# Designing a minibinder for NADH-quinone oxidoreductase subunit C

The target is bacterial NADH-quinone oxidoreductase subunit C.

Target sequence: MADTTHTMNEALSPIIDELKAKFGENIQDVSTFRDDTIVKVSREAIVEIVTYLRDNTTVPFPLCEDVFGIDTFERKNRFQVNYHFWSVEKKVRIHLKVEVDERDPHLPSIVGVFPGANWYEREAYDMIGVFFDNHPDHRRAYMPEDYEYYPLRKDFPMMGVPGSIPLPKRS

Starting binder: MTEEQKKDVVEVMKESNKRRFARLAKQEIEVAKSQGFEKEATLAFIGYLYKPMSKHPKQMVEYFEKTGDINGFQ

Here is the predicted structure of the unmutated complex.
């Protein structure tokens, strides 16, 4: 059987229904793309939602596979923070998305729930310039701490590409 | 966690790292194109940033393979 997409989506139906019932308006949108269910959630509820996914007794998600930032370059809600969680028992992935506006690019860290998110949140901060409140070690992952730019933003000044990676003589 | 489940987790983590690389490459190319830079500038940017960005995810896989601790590597 080459196509199992339908089965994976059906495994997520109970958890999606539970999320909507428990978190109400904080579940802003639910969509499906191929093998992924994408749930857009408010930043205020992210920590509670990922805790619920980690501790769920029917479809538990013990693995945070990835956390990454995207610059959409939209005038409102310019930045997204995206999360992938994997259920070992059910062999399914859920994708969470949080939108933040560039005028207040802050959201809660999930490191208190998933310690493995530590470095990826630092990476999203370093590259996109979103800030993770209550991160235990909130600092750049790759660029020097005093670096002025966020290299994966769409308006990053590429003229400094040789100097975008801090060389000793170009701070 | 069973040994089969551990192997599944390793493969999931490795696949996630491949998706991460593809996404980073696309993001870097989009930044270069939005500012009119030629292919050479794009390749230099990828060459300087990709290698350090891929290191930590590979270490996370190695840590899990050694310890079985799904969330212990920070």
């Amino acid at each position: 059987m080459a196509d199992t997409t339908h089965t994976m989506n059906e495994a997520l139906s109970p958890i999606i229904d539970e999320l909507k019932a428990k978190f109400g308006e904080n579940i802003q949108d639910v969509s499906t793309f191929r093998d992924d269910t994408i749930v857009k959630v408010s930043r205020e509820a992210i920590v509670e939602i990922v805790t619920y996914l980690r501790d769920n007794t029917t479809v538990p998600f013990p693995l945070c596979e990835d956390v990454f930032g995207i610059d959409t370059f939209e005038r409102k809600n310019r930045f997204q923070v995206n999360y992938h969680f994997w259920s070992v028992e059910k062999k399914v992935r859920i994708h969470l998305k949080v939108e933040v506006d560039e005028r207040d690019p802050h959201l809660p860290s999930i490191v208190g729930v998933f310690p493995g998110a530590n470095w990826y949140e630092r990476e999203a901060y370093d590259m996109i310039g979103v800030f993770f409140d209550n991160h235990p070690d909130h600092r750049r992952a790759y660029m020097p701490e005093d670096y002025e730019y966020y290299p994966l933003r769409k308006d990053f000044p590429m003229m400094g590409v040789p100097g975008s990676i801090p060389l000793p003589k170009r701070s | 966690m069973t040994e089969e489940q551990k192997k599944d987790v390793v493969e999931v983590m490795k696949e996630s790292n491949k998706r991460r690389f593809a996404r980073l490459a696309k993001q870097e190319i989009e930044v270069a194109k939005s500012q009119g830079f030629e292919k050479e500038a794009t390749l230099a940017f990828i060459g300087y940033l990709y290698k350090p960005m891929s290191k930590h995810p590979k270490q996370m896989v190695e840590y899990f393979e050694k310890t079985g601790d799904i969330n212990g590597f920070q």

Every structure and every change in binding described here is computed, not measured.

## Along the two helices

What follows from M60E and E65L in the binder's second helix? Met60 rests against target Gly116 and Tyr120, while binder Glu65 has no steady partner.

Prediction: A large loss. Neither new residue holds a contact, and binder His56 leaves target Trp119. The blame cannot be assigned to either mutation.

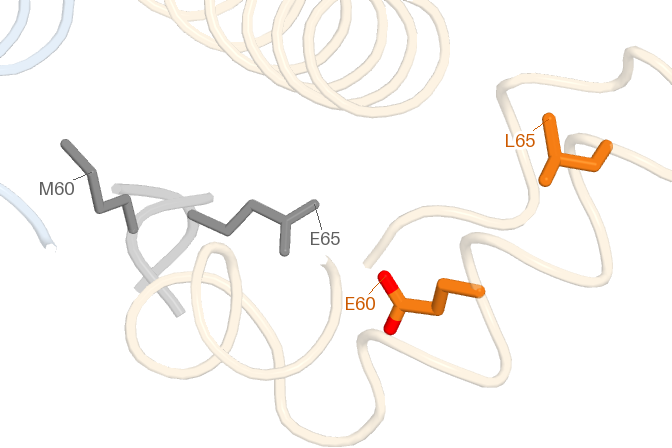
M60E and E65L, with old side chains gray and new ones orange; target residues, blue in these close-ups, are too distant to appear. In every panel, a dashed line is a polar contact in that particular model; a bond that most other predictions lack is treated as absent in the text.

In the first helix, binder Val9 touches target Val88. What does V9W do?

Prediction: The modelled interaction gets much weaker, and no reliable pose emerges. Tryptophan is probably too bulky for this spot.

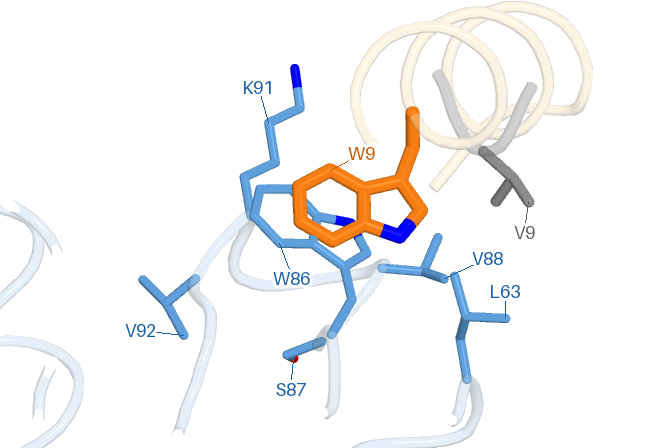
V9W on the incumbent's pose, near target Leu63, Trp86, Val88 and Lys91.

How does the binder respond to M53L with I70Y? Its second-helix Met53 lies against target Met127 and Tyr142, and its loop residue Ile70 against target Pro62 and Leu63.

Prediction: This mutant should bind far worse, and its placement is uncertain. Branched leucine or the larger tyrosine may fit poorly where the original side chain nestled.

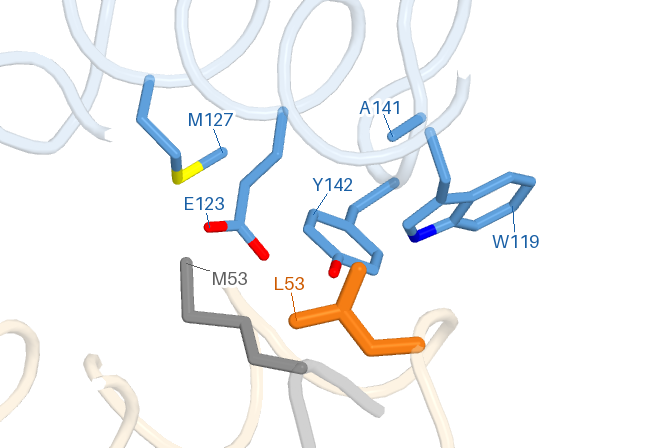
M53L on the incumbent's pose, near target Trp119, Met127 and Tyr142.

What about V12P and A32G in the first helix? Binder Val12 contacts target Glu65 and Trp86, and Ala32 grazes target Met158.

Prediction: The complex is greatly destabilized, with no dependable pose. Proline and glycine both tend to weaken helices, so the scaffold itself may suffer.

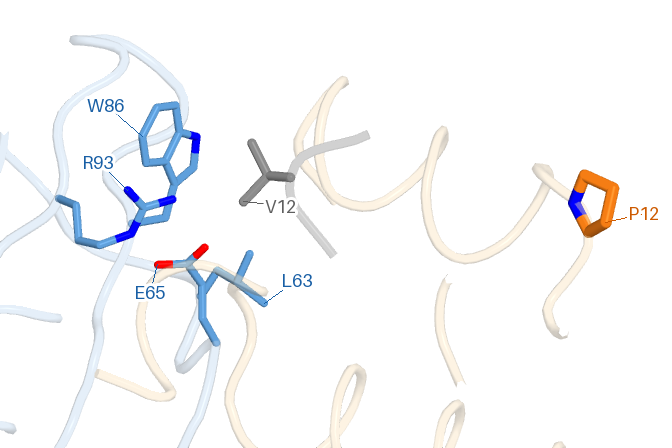
V12P on the incumbent's pose, near target Leu63, Glu65, Trp86 and Arg93.

What happens when E28F accompanies M60E? Binder Glu28, in the first helix, only brushes target Leu152, while Met60 meets target Gly116 and Tyr120.

Prediction: A gain, and this mutant becomes the incumbent. Phe28 settles against target Leu152, Met158 and Ile165, and Glu60 hydrogen-bonds to target Tyr120. An aromatic ring plausibly suits that greasy patch better than a charge does, though neither mutation is tested alone. Evidently M60E is tolerated in some company.

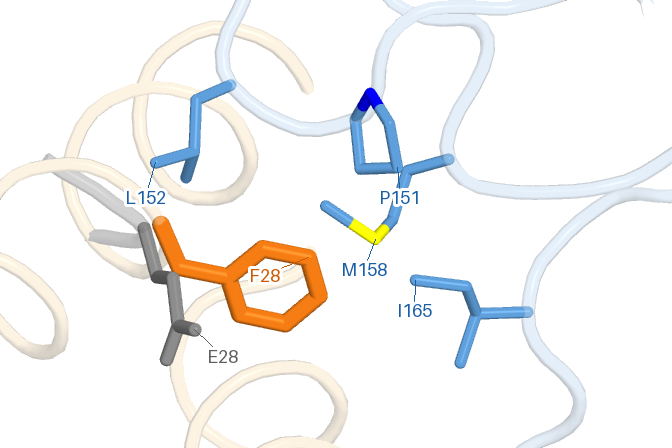
E28F beside target Pro151, Leu152, Met158 and Ile165.

## The terminal loop and the first helix

In the binder's terminal loop, Asn71 skims target Pro62 and Pro115, among others, while Gln74 touches target Pro115 and hydrogen-bonds to Asn118. What do N71G and Q74D do?

Prediction: The modelled interaction weakens sharply. Neither replacement keeps a steady contact, perhaps because glycine loosens the loop and aspartate has less reach than glutamine.

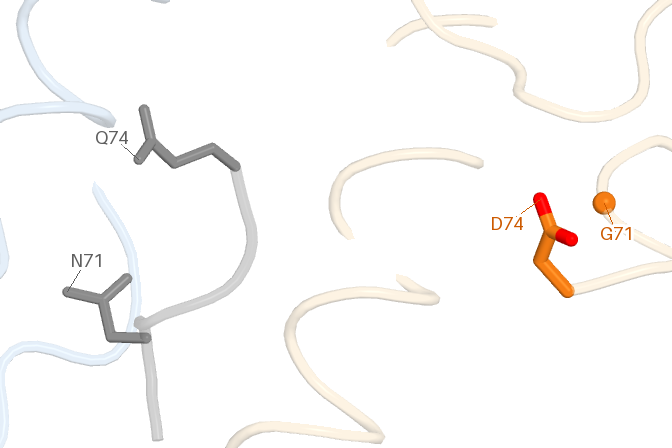
N71G and Q74D, with the incumbent overlaid on the mutant's pose and no target residue in range.

What is the effect of R20F and V31F in the first helix? Binder Arg20 forms a salt bridge with target Asp66, hydrogen-bonds to the target's Glu65 backbone and touches its Tyr120. Binder Val31 sits against target Leu152 and Phe156.

Prediction: A large loss. The binder shifts, leaving Phe20 against target Glu123 and Phe31 against only Phe156. Phenylalanine cannot replace arginine's polar bonds to this acidic region, and the second ring may add crowding.

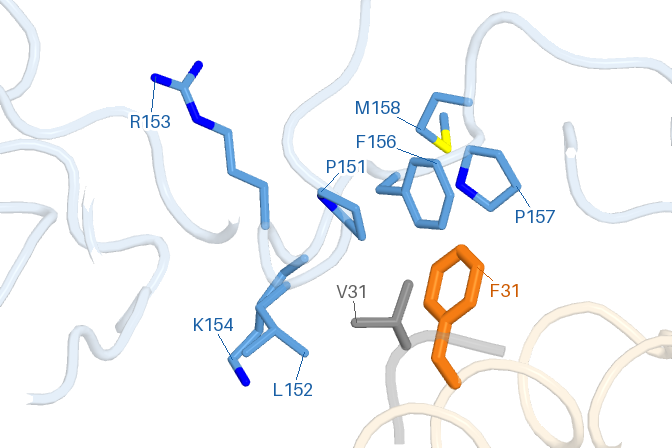
V31F near target Leu152, Lys154, Phe156 and Met158.

How do I70P and Q74R fare in the terminal loop? Binder Ile70 covers target Pro62 and Leu63, and Gln74 engages target Pro115 and Asn118.

Prediction: The mutant is expected to bind worse. Pro70 retains only Leu63 and Arg74 only Pro115, so reduced packing and the missing Asn118 hydrogen bond are both plausible causes.

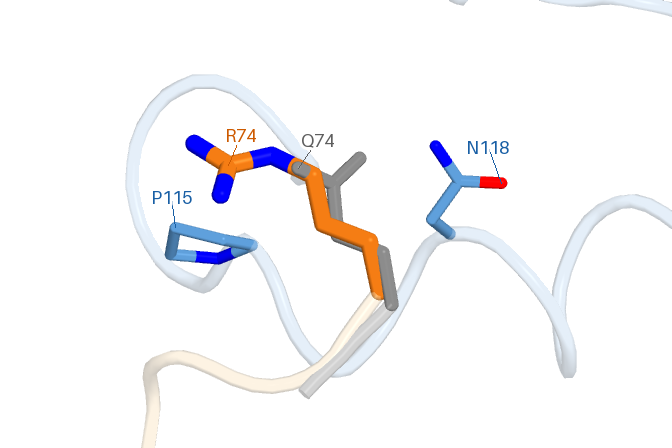
Q74R beside target Pro115 and Asn118.

What comes of V9E with G47Y? Binder Val9 touches target Val88, whereas Gly47, in the second helix, has no lasting target contact.

Prediction: Binding is much weaker in the model. The pose moves, Glu9 ends up against target Leu63, and Tyr47 finds no steady partner. A charge may be unwelcome among these nonpolar residues, or tyrosine may disturb the binder's own packing.

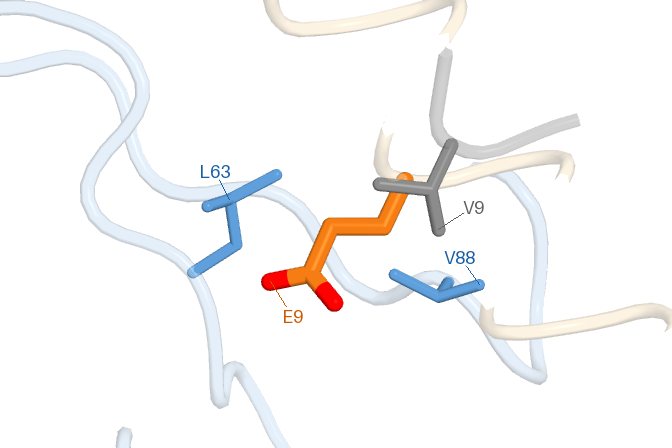
V9E near target Leu63 and Val88.

Binder Asn71 lightly touches the target at Pro62 to Cys64 and Phe114 to Gly116. What does N71S do alone?

Prediction: It destabilizes the complex. Ser71 makes no steady contact, and binder Gln74 loses its hydrogen bond to target Asn118. Asparagine probably helps position the loop.

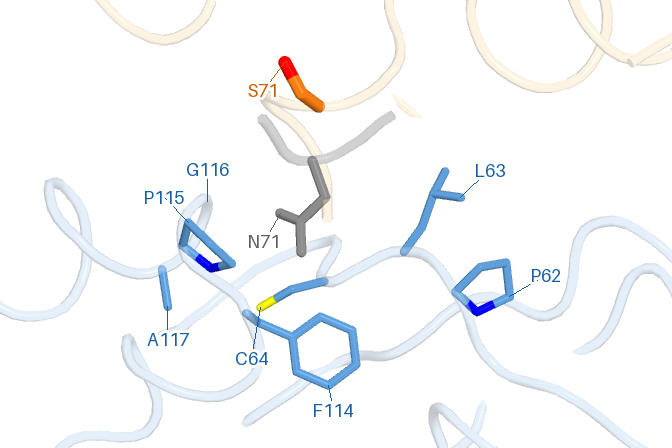
N71S near target Pro62, Leu63, Pro115 and Gly116.

In the same loop, binder Asp69 has no regular target partner and Phe73 grazes target Pro115 and Gly116. What follows from D69E and F73L?

Prediction: A large loss, although both mutations are conservative. Neither new residue holds a contact, and the binder shifts, separating its His56 from target Trp119 and its Glu60 from target Tyr120. The original residues may support the loop's shape, but their few contacts do not explain the result.

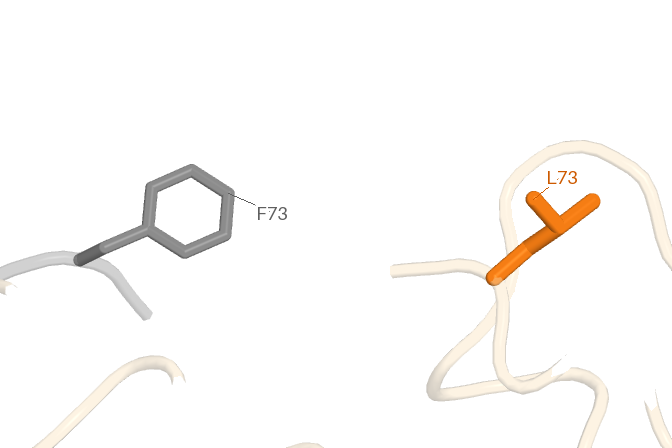
F73L, with the incumbent overlaid on the mutant's pose and no target residue in range.

## The second helix and the middle of the first

Binder Lys55, in the second helix, has no steady contact with the target. What does K55E do?

Prediction: The modelled interaction gets stronger, making this the incumbent, with E28F and M60E retained. Glu55 has no steady partner either. Elsewhere, binder Leu24 gains target Leu152, Gln35 gains target Asp155, and Phe28 trades target Met158 for Phe156. The charge reversal may act indirectly, through the helix or longer-range electrostatics.

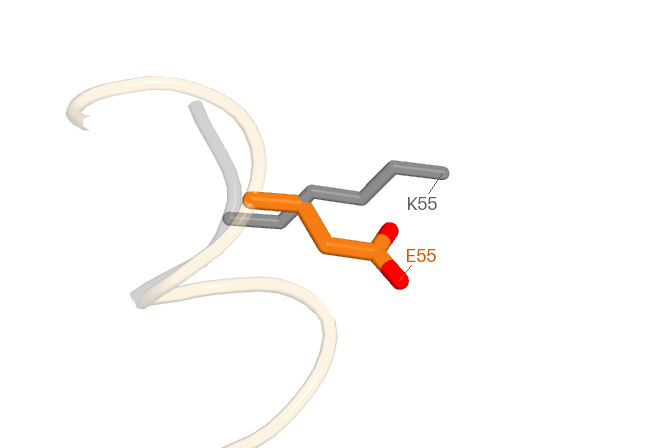
K55E, with no target residue close enough to draw.

Binder Arg20 and Arg23 both form salt bridges with target Asp66. Arg20 also contacts target Glu65 and Tyr120, and Arg23 target Phe68. How do R20V and R23W fare?

Prediction: Binding is expected to be worse. Val20 touches Asp66, and Trp23 lies against target Phe68 and Ile70. The added nonpolar contact apparently does not repay the loss of both salt bridges.

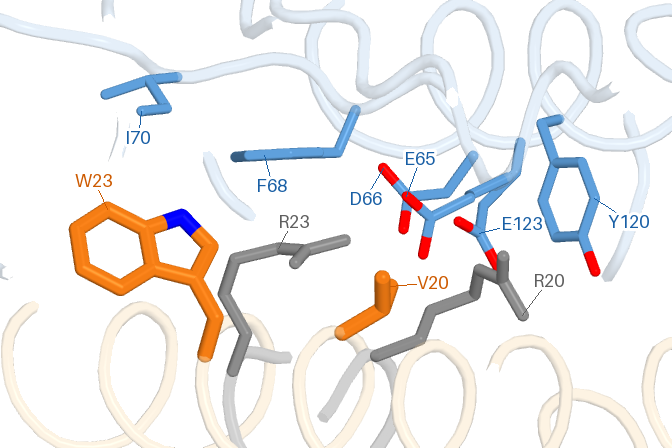
R20V and R23W near target Glu65, Asp66, Phe68, Ile70 and Tyr120.

What about R23T with L24M? Binder Arg23 meets target Asp66 and Phe68, and Leu24 rests on target Met127 and Leu152.

Prediction: Essentially no change, so the incumbent stays. Thr23 keeps Phe68, Met24 adds target Glu123, and binder Arg20 moves its salt bridge from Asp66 to Glu123. Arg23 may be dispensable while Arg20 has an acidic partner, or Met24 may compensate.

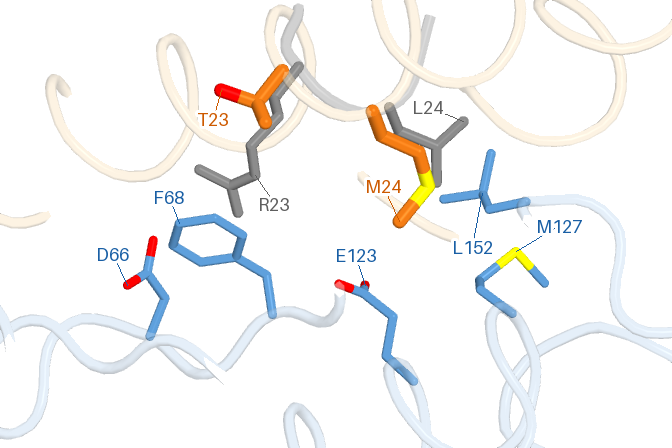
R23T and L24M near target Asp66, Phe68, Glu123, Met127 and Leu152.

What results from R20P and Q35T? Binder Arg20 engages target Glu65, Asp66 and Tyr120. Gln35, late in the same helix, touches target Asp155 and Phe156 and hydrogen-bonds to the latter's backbone.

Prediction: The complex is strongly destabilized. Pro20 only brushes target Glu123, and Thr35 skims target Lys154, Phe156 and Met158. Both lose their polar bonds, and proline probably distorts the helix too.

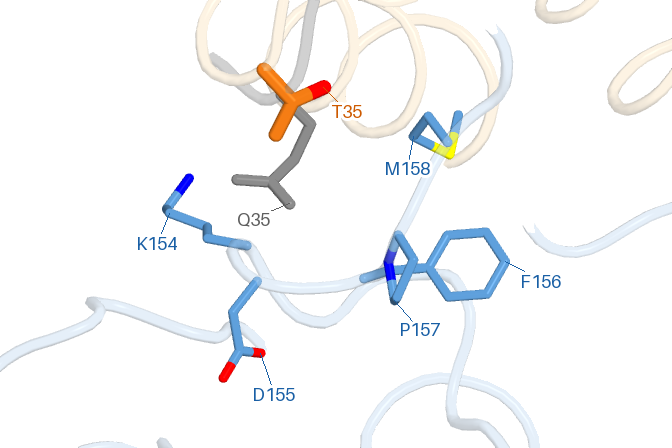
Q35T near target Lys154, Asp155, Phe156 and Met158.

Binder Met53 lies against target Tyr142. What does M53N do?

Prediction: A large loss, even though Asn53 keeps that contact and adds a hydrogen bond to it. Binder Arg20 also swaps target Asp66 for Glu123, and Leu24 leaves target Leu152. The site likely prefers methionine's long, flexible, nonpolar chain.

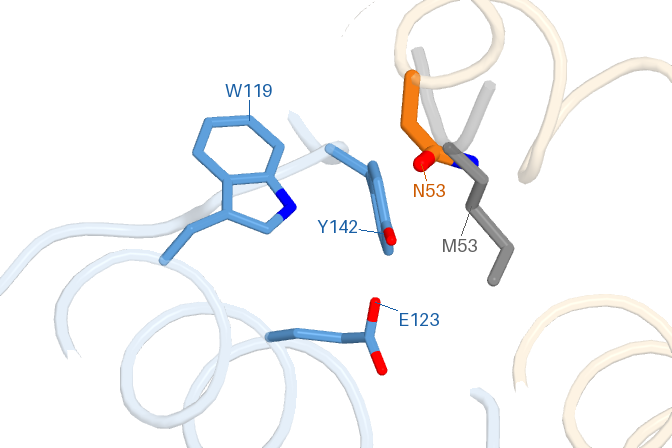
M53N near target Trp119, Glu123 and Tyr142.

## The whole interface

The best design carries E28F, K55E and M60E. It is predicted to bind far better than the starting binder, with a confidently modelled interface.

Final binder: MTEEQKKDVVEVMKESNKRRFARLAKQFIEVAKSQGFEKEATLAFIGYLYKPMSEHPKQEVEYFEKTGDINGFQ

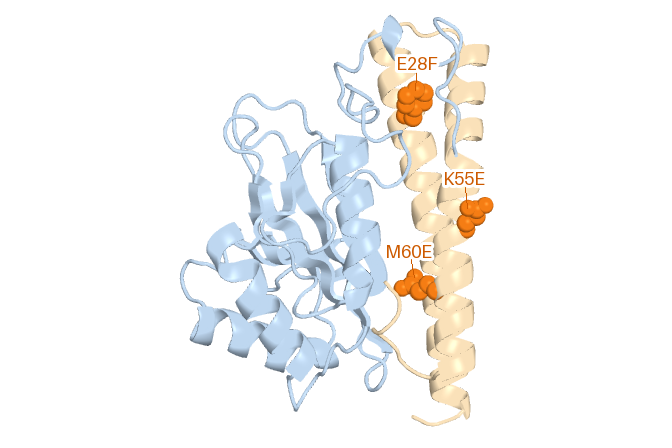
The final complex, with the target pale blue, the binder pale orange and the mutated side chains as orange spheres.

Along the binder's first helix, the predictions favor small nonpolar residues at 9 and 12, facing target Val88 and Trp86, and arginine at 20, facing acidic Asp66. Position 23 appears more forgiving. Nonpolar Leu24, Phe28 and Val31 cover the target's patch around Leu152 and Phe156, and Gln35 bonds to its backbone.

In the second helix, they favor methionine at 53 against target Tyr142 and glutamate over lysine at 55. Glu60 can bond to target Tyr120, though its own contribution is unresolved. The terminal loop does best with Ile70, Asn71 and Gln74 meeting target Pro62, Pro115 and Asn118.

The models argue against great bulk at 9 and a short polar residue at 53. With less certainty, since these mutations come in pairs, they also discourage proline within the first helix, removing Arg20, and even conservative changes to loop positions 69 and 73.